Student: The target is a thioredoxin-like fold domain-containing protein.

Target sequence: MPLLDDKVKESVKTLLSVLTRNVKLIVFTQEKECSTCMDAIVLAEEMAALSGKISIEKYDFGIDKNKTDQFKIDKVPSFAIIGATDSSSSQWKDYGIKFSGIPAGYEFTSFLNAIKMVSLGNSELSQKTKDALKTINKPINIKIFVTLTCPYCPTAVMLANRFAFENDLISAEMIESAEFTDLAKKYNVYGVPKIVINENIQFEGALPEDLFLAKILSA

Starting minibinder sequence: PSREEREAERFYRELKADPSFSDYIIFFDNLFEEPPPFTEESPPIVLYYDPKPRRYLIGLDDREAHHPRIFDAKTPEEARRILKELIEEVKRRQ

Backbone model:
Amino acid sequence: MPLLDDKVKESVKTLLSVLTRNVKLIVFTQEKECSTCMDAIVLAEEMAALSGKISIEKYDFGIDKNKTDQFKIDKVPSFAIIGATDSSSSQWKDYGIKFSGIPAGYEFTSFLNAIKMVSLGNSELSQKTKDALKTINKPINIKIFVTLTCPYCPTAVMLANRFAFENDLISAEMIESAEFTDLAKKYNVYGVPKIVINENIQFEGALPEDLFLAKILSA
Amino acid sequence: PSREEREAERFYRELKADPSFSDYIIFFDNLFEEPPPFTEESPPIVLYYDPKPRRYLIGLDDREAHHPRIFDAKTPEEARRILKELIEEVKRRQ
Repeated sequence: MPLLDDKVKESVKTLLSVLTRNVKLIVFTQEKECSTCMDAIVLAEEMAALSGKISIEKYDFGIDKNKTDQFKIDKVPSFAIIGATDSSSSQWKDYGIKFSGIPAGYEFTSFLNAIKMVSLGNSELSQKTKDALKTINKPINIKIFVTLTCPYCPTAVMLANRFAFENDLISAEMIESAEFTDLAKKYNVYGVPKIVINENIQFEGALPEDLFLAKILSA
Repeated sequence: PSREEREAERFYRELKADPSFSDYIIFFDNLFEEPPPFTEESPPIVLYYDPKPRRYLIGLDDREAHHPRIFDAKTPEEARRILKELIEEVKRRQ
């Protein structure tokens, strides 16, 4: 059963017409105890059908240990987004951009934005922010807890993904709180978006670029 | 559709027909359709029935903090109680 309706597909096809370098969606699922894993596969297949620049790789969480280790996957369903670094697609880069759960509702915008950014190679961050990110010299892990009906959540997810795009030490993971309820409880997620940086900095709300950057620099 | 899904459809219809609820609620029917636009004039409460797992997800928009508070309910009765409380909170802000 298709997930995206025809109007959404036409809009997405037009938006994706600007893609330049190839993008690969790395999808992790399992057959048991994953009610949304089939939806993740269908979404990835529908995305690849909407642009010749998008391809997919599908892996099993319990079987493909080399891939789960490579992409640091600890939950399903999940997506990692990687991009070709050259026009011949002979080299690929993992920016540490991940989506845990189905990026639907308002988060579909975040998913499309990440694909577009990786393909075009432009984070749209200010030069001041890019310069500040270059000073980071230790791993930064950003978890963004969301719900799919939260209209402010995409702002936080997109900013975190832009930071991850600009610095190889930064990773960003959207986490759909309704799919991963035990994890949301562990991090005391009562309002969204909730951001957790390196386990020790936590805040709620969609911060503008400069304030979010300040949180990252203080980690 | 399951019994719970038919129950949720009936509950949605009841709420949509009653302006004391519907004036305050954005209803999500399907997460893979275009989501409702969100503006300063949008209703401040979001309701979605999540069939996996079967529950009602409710969000109350805190526009000053850009930080919706989240709630869940297992039954229409519980959801209605939460919605009433949130609507009264919204009315006090106005």

Tutor: All structures and binding outcomes here are computed predictions, not measurements.

Student: What happens in the first trial, with p.Arg63Phe and p.Arg69Met in the binder?

Tutor: Arg63, in a loop, grazes target Tyr152, while Arg69, in strand 4, brushes target Tyr190 and Gly191. Together the mutations are expected to reduce affinity greatly. The model finds no reliable placement for the binder, and neither mutation can be blamed alone. The starting sequence remains the working design.

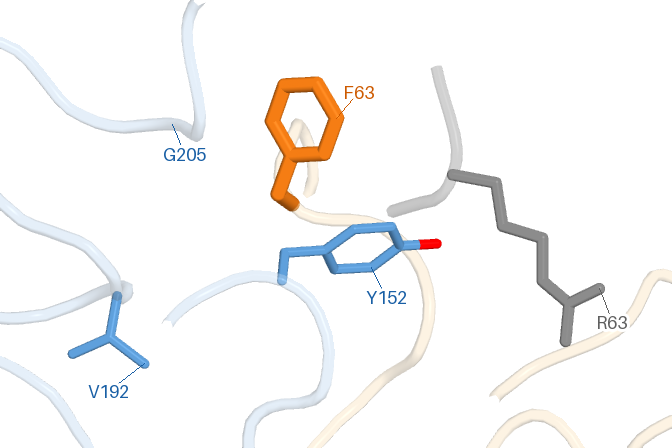
Binder p.Arg63Phe is overlaid on the earlier pose near target Tyr152, Val192 and Gly205, with the old side chain gray, the new one orange and target residues blue. Throughout, dashed lines are the polar contacts of just the one model drawn; the description keeps to bonds found in a majority of the models.

Student: What about p.Leu57Val?

Tutor: Leu57, in binder strand 3, only just reaches target Ala178. Predicted binding is sharply reduced, and the mutation is dropped. No convincing complex forms. So faint a contact doesn't explain the loss, though leucine may support the binder's own packing.

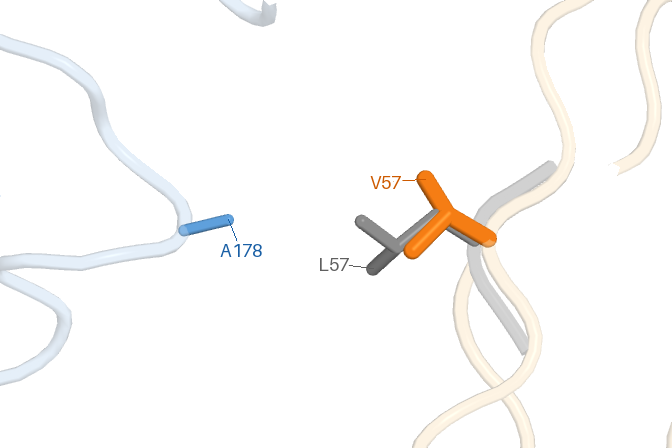
Binder p.Leu57Val is overlaid on the earlier pose beside target Ala178.

Student: And p.Phe28Asn, in strand 1?

Tutor: The binder's Phe28 rests against target Tyr106 and Thr149. The mutation is predicted to be very damaging, so phenylalanine stays. The binding arrangement becomes uncertain, probably because a small polar amide cannot replace the ring's broad nonpolar surface.

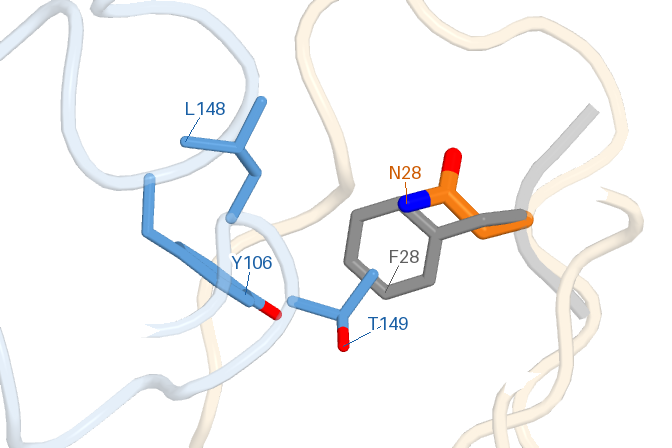
Binder p.Phe28Asn is overlaid on the earlier pose with target Tyr106, Leu148 and Thr149.

Student: How does p.Arg63Ile fare?

Tutor: This replaces only the binder arginine that skims target Tyr152. The variant is far less likely to bind, by the model, and is set aside. It has no dependable pose. That light contact hardly accounts for this, but the loop may need a flexible, charged residue rather than a hydrophobic one.

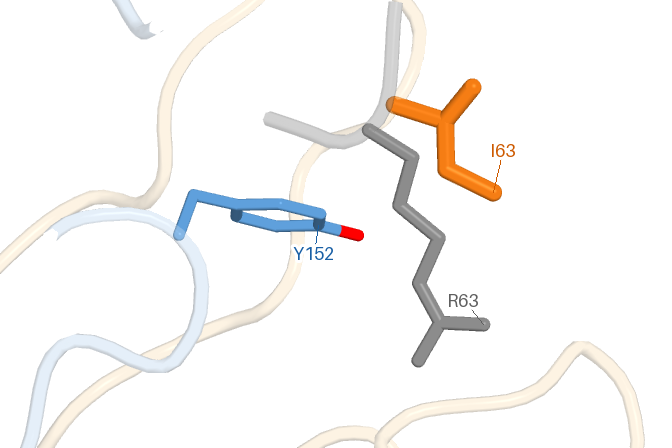
Binder p.Arg63Ile is shown with target Tyr152.

Student: What does p.Pro35Gly do?

Tutor: Pro35, in a binder loop, lies against target Gly105 and Tyr106. Predicted binding is greatly reduced, so proline is retained. The model cannot place the variant with confidence. Glycine removes the ring and frees the backbone, which may loosen the loop along this surface.

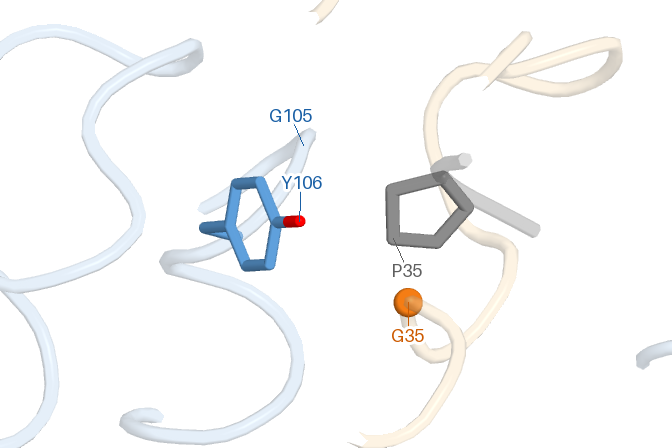
Binder p.Pro35Gly is shown with target Gly105 and Tyr106.

Student: What about p.Pro53Arg?

Tutor: This binder loop proline has no consistent contact with the target. The mutation is expected to enhance affinity and enters the working design. Arg53 packs against target Ala178 and Glu179, hydrogen-bonds to the Ala178 backbone and forms a salt bridge with Glu179. Its length and positive charge probably let it engage an acidic patch that proline cannot reach.

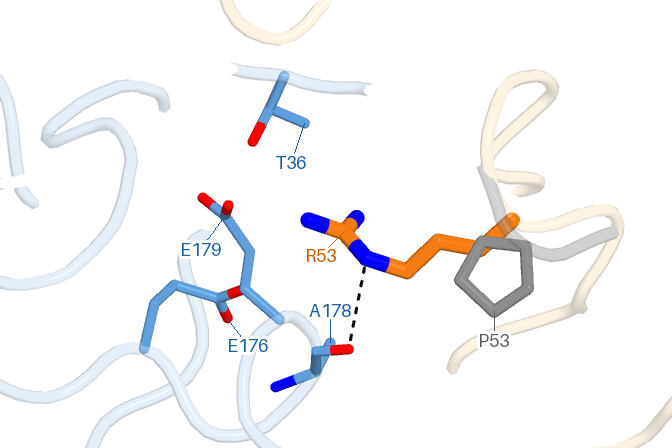
Binder p.Pro53Arg is shown with target Thr36, Glu176, Ala178 and Glu179.

Student: How do p.Glu33Arg and p.Asp61His do together?

Tutor: The binder's loop residue Glu33 touches target Asp5, bringing two negative charges close. Asp61, in strand 3, contacts and hydrogen-bonds to target Tyr152. Predicted binding is improved, and both mutations are carried forward.

Arg33 touches Asp5 without the charge conflict, and His61 lies against target Cys150, Pro151 and Tyr152. Elsewhere, binder Leu57 gains contact with target Thr147, while binder Val46 and His67 lose target Thr149 and Glu204, respectively. Charge relief or broader packing could be responsible; this trial cannot separate them.

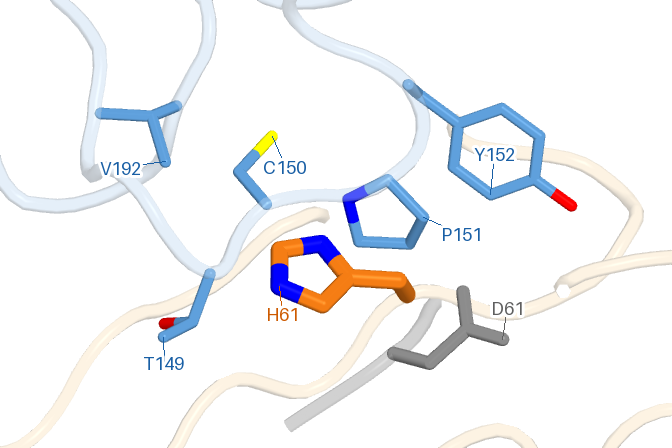
Binder p.Asp61His is shown with target Thr149, Cys150, Pro151, Tyr152 and Val192.

Student: And p.Phe38Met with p.Arg53Tyr?

Tutor: Phe38, in a binder loop, sits against target Pro151 and Tyr152, while Arg53 engages target Ala178 and Glu179. The pair is predicted to be strongly damaging, and neither is kept. Met38 touches only Pro151, and Tyr53 only Glu179, without the salt bridge or hydrogen bond. Either loss could matter, and gains elsewhere, including a hydrogen bond from binder Arg55 to the target's Ala178 backbone, apparently fail to compensate.

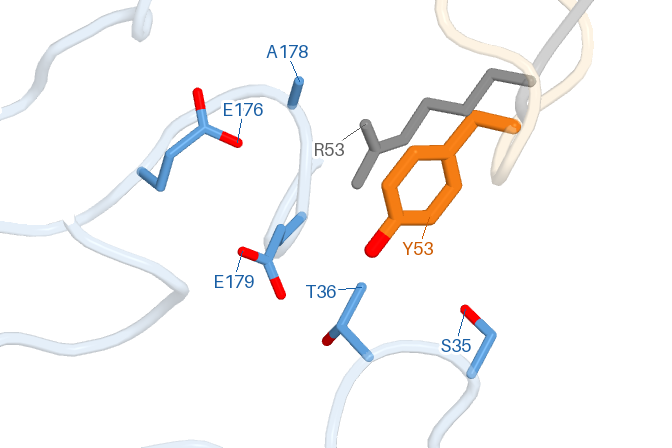
Binder p.Arg53Tyr is shown with target Ser35, Thr36, Glu176, Ala178 and Glu179.

Student: What happens with p.Pro68Met?

Tutor: In the working design, Pro68 in strand 4 contacts target Val192. The mutation is predicted to be advantageous and is adopted. Met68 nestles against target Thr149, Cys150 and Val192, and makes a backbone hydrogen bond with Val192, as proline does in the starting design. Binder His66 gains a backbone hydrogen bond with target Ala206, while several packing contacts shift. Methionine probably fills this site better and may let the strand pair more regularly with the target.

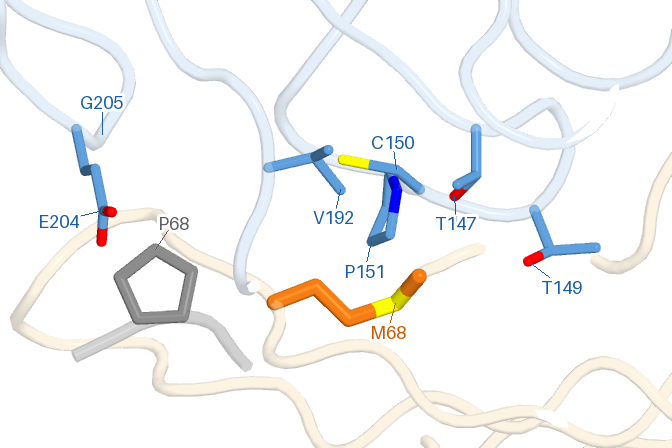
Binder p.Pro68Met is shown among target residues including Thr149, Cys150 and Val192.

Student: What about p.Asp72Tyr, further along that strand?

Tutor: Binder Asp72 makes no lasting target contact. Predicted binding is essentially unchanged, so aspartate stays. Tyr72 reaches target Ala178, and binder Arg55 and Leu57 also gain contacts, but extra contact here seems to add little.

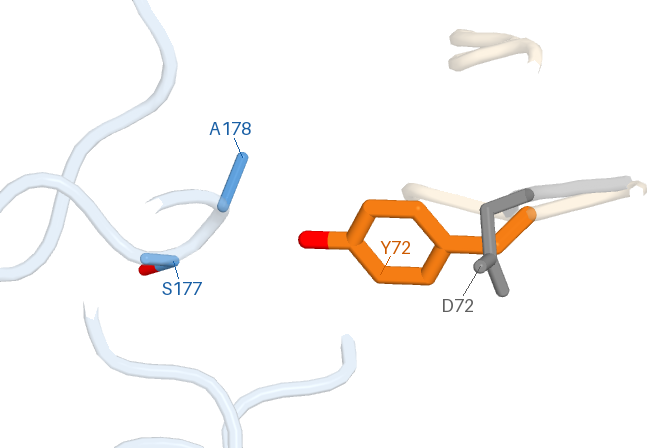
Binder p.Asp72Tyr is shown with target Ser177 and Ala178.

Student: And p.Arg33Glu, which restores the starting residue?

Tutor: Binder Arg33 now forms a salt bridge with target Asp5. The reversal is predicted to be tolerated, with no clear difference, and the working design keeps arginine. Glu33 again puts like charges together, so this pairing seems unimportant, perhaps because water screens it. That points to p.Asp61His as the source of the earlier joint gain, although position 68 has changed since.

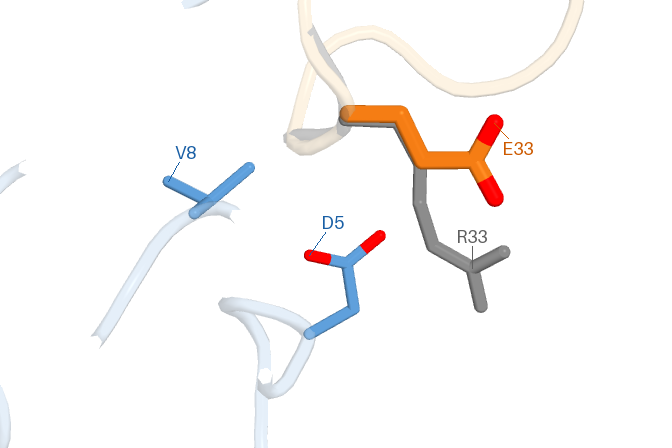
Binder p.Arg33Glu is shown with target Asp5 and Val8.

Student: How does p.Arg63Lys fare?

Tutor: Binder Arg63 still has only glancing contact with target Tyr152. Expected affinity is about the same, and arginine remains. Lysine touches Tyr152 just as lightly. Set beside the isoleucine variant, this suggests that a long, positively charged side chain suits the loop, for reasons the target contacts don't reveal.

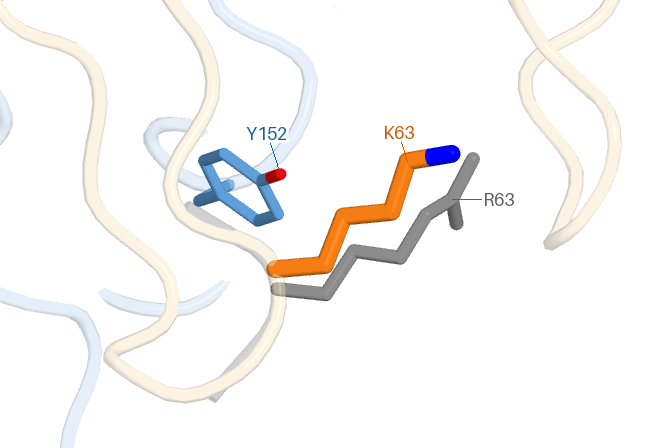
Binder p.Arg63Lys is shown with target Tyr152.

Student: What does p.His61Tyr do?

Tutor: In the working design, His61 leans on target Tyr152. The variant is about equally likely to bind, by the model, so histidine stays. Tyr61 preserves that contact, suggesting either ring can serve. New contacts from binder Phe28 to target Gly105 and binder Ile70 to target Val189 bring no evident benefit.

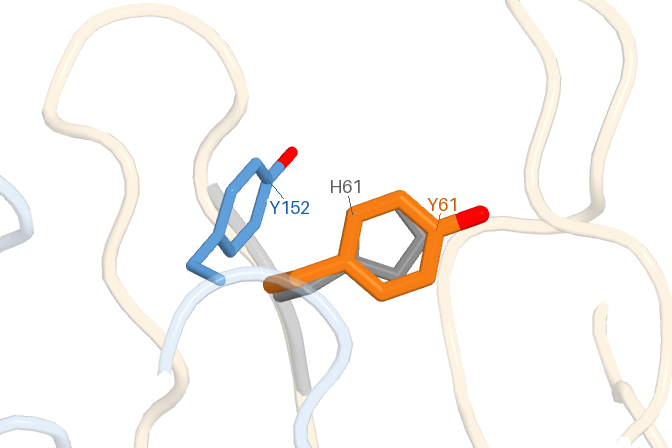
Binder p.His61Tyr is shown with target Tyr152.

Student: What about p.His66Lys, in strand 4?

Tutor: Binder His66 touches target Tyr152 and Ala206, hydrogen-bonding to the Ala206 backbone through both its backbone and its side chain. Predicted binding is effectively unchanged, and the mutation is not adopted. Lys66 keeps the packing and the bond between backbones, so the side-chain bond appears dispensable.

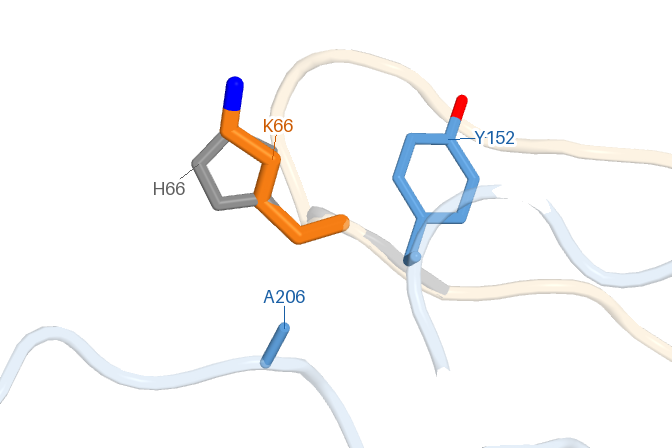
Binder p.His66Lys is shown with target Tyr152 and Ala206.

Student: And p.Phe28Tyr?

Tutor: Binder Phe28 still lies against target Tyr106 and Thr149. The mutation is predicted to be tolerated without a gain, so phenylalanine remains. Tyr28 makes the same contacts. Given the asparagine result, the aromatic ring is probably what counts, with the hydroxyl adding little.

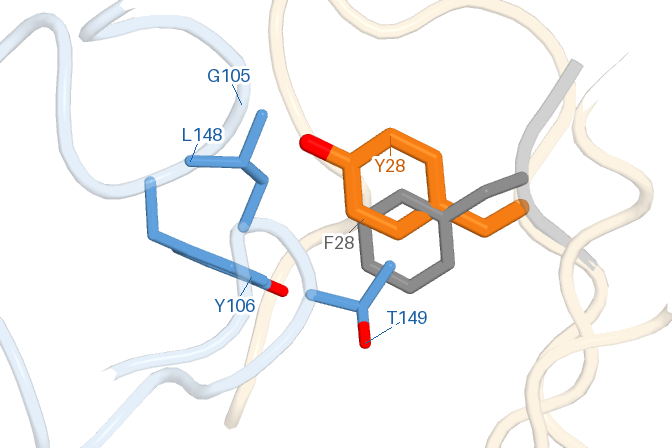
Binder p.Phe28Tyr is shown with target Gly105, Tyr106, Leu148 and Thr149.

Student: Which design ranks highest overall?

Tutor: The one carrying p.Glu33Arg, p.Pro53Arg, p.Asp61His and p.Pro68Met. Its predicted binding is greatly improved over the start, and its interface is modelled with confidence.

Final sequence: PSREEREAERFYRELKADPSFSDYIIFFDNLFREPPPFTEESPPIVLYYDPKRRRYLIGLHDREAHHMRIFDAKTPEEARRILKELIEEVKRRQ

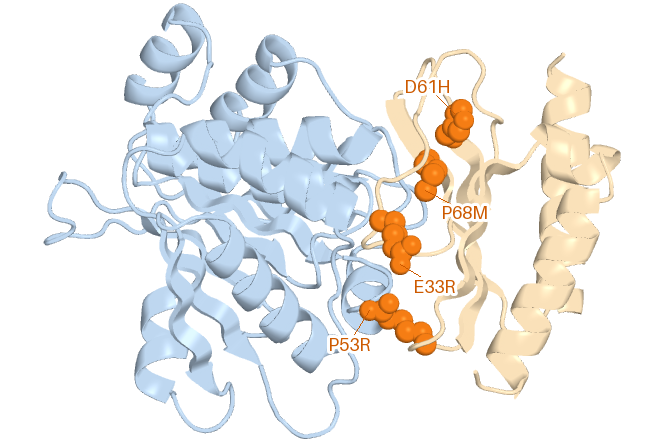
The final complex shows the target in pale blue and the binder in pale orange, with side chains that differ from the start as orange spheres.

Student: What does this target want from a binder?

Tutor: The predictions favor arginine at binder position 53, which bridges to target Glu176 and Glu179 in the final model, and methionine at 68, against target Thr149, Cys150 and Val192. Binder residues 66, 68 and 70 pair their backbones with target Ala206, Val192 and Tyr190, respectively.

They also favor rings against the target's tyrosines: phenylalanine or tyrosine at binder position 28 and proline at 35 for Tyr106, and histidine or tyrosine at 61 for Tyr152. Binder Phe38 may help there too, though it is never changed alone.

Positions 33, 66 and 72 accept the alternatives tried. The changes to avoid, by the model, are a small polar residue at 28, glycine at 35, shortening Leu57 to valine, replacing Phe38 and Arg53 together with methionine and tyrosine, and a hydrophobic residue instead of arginine or lysine at 63.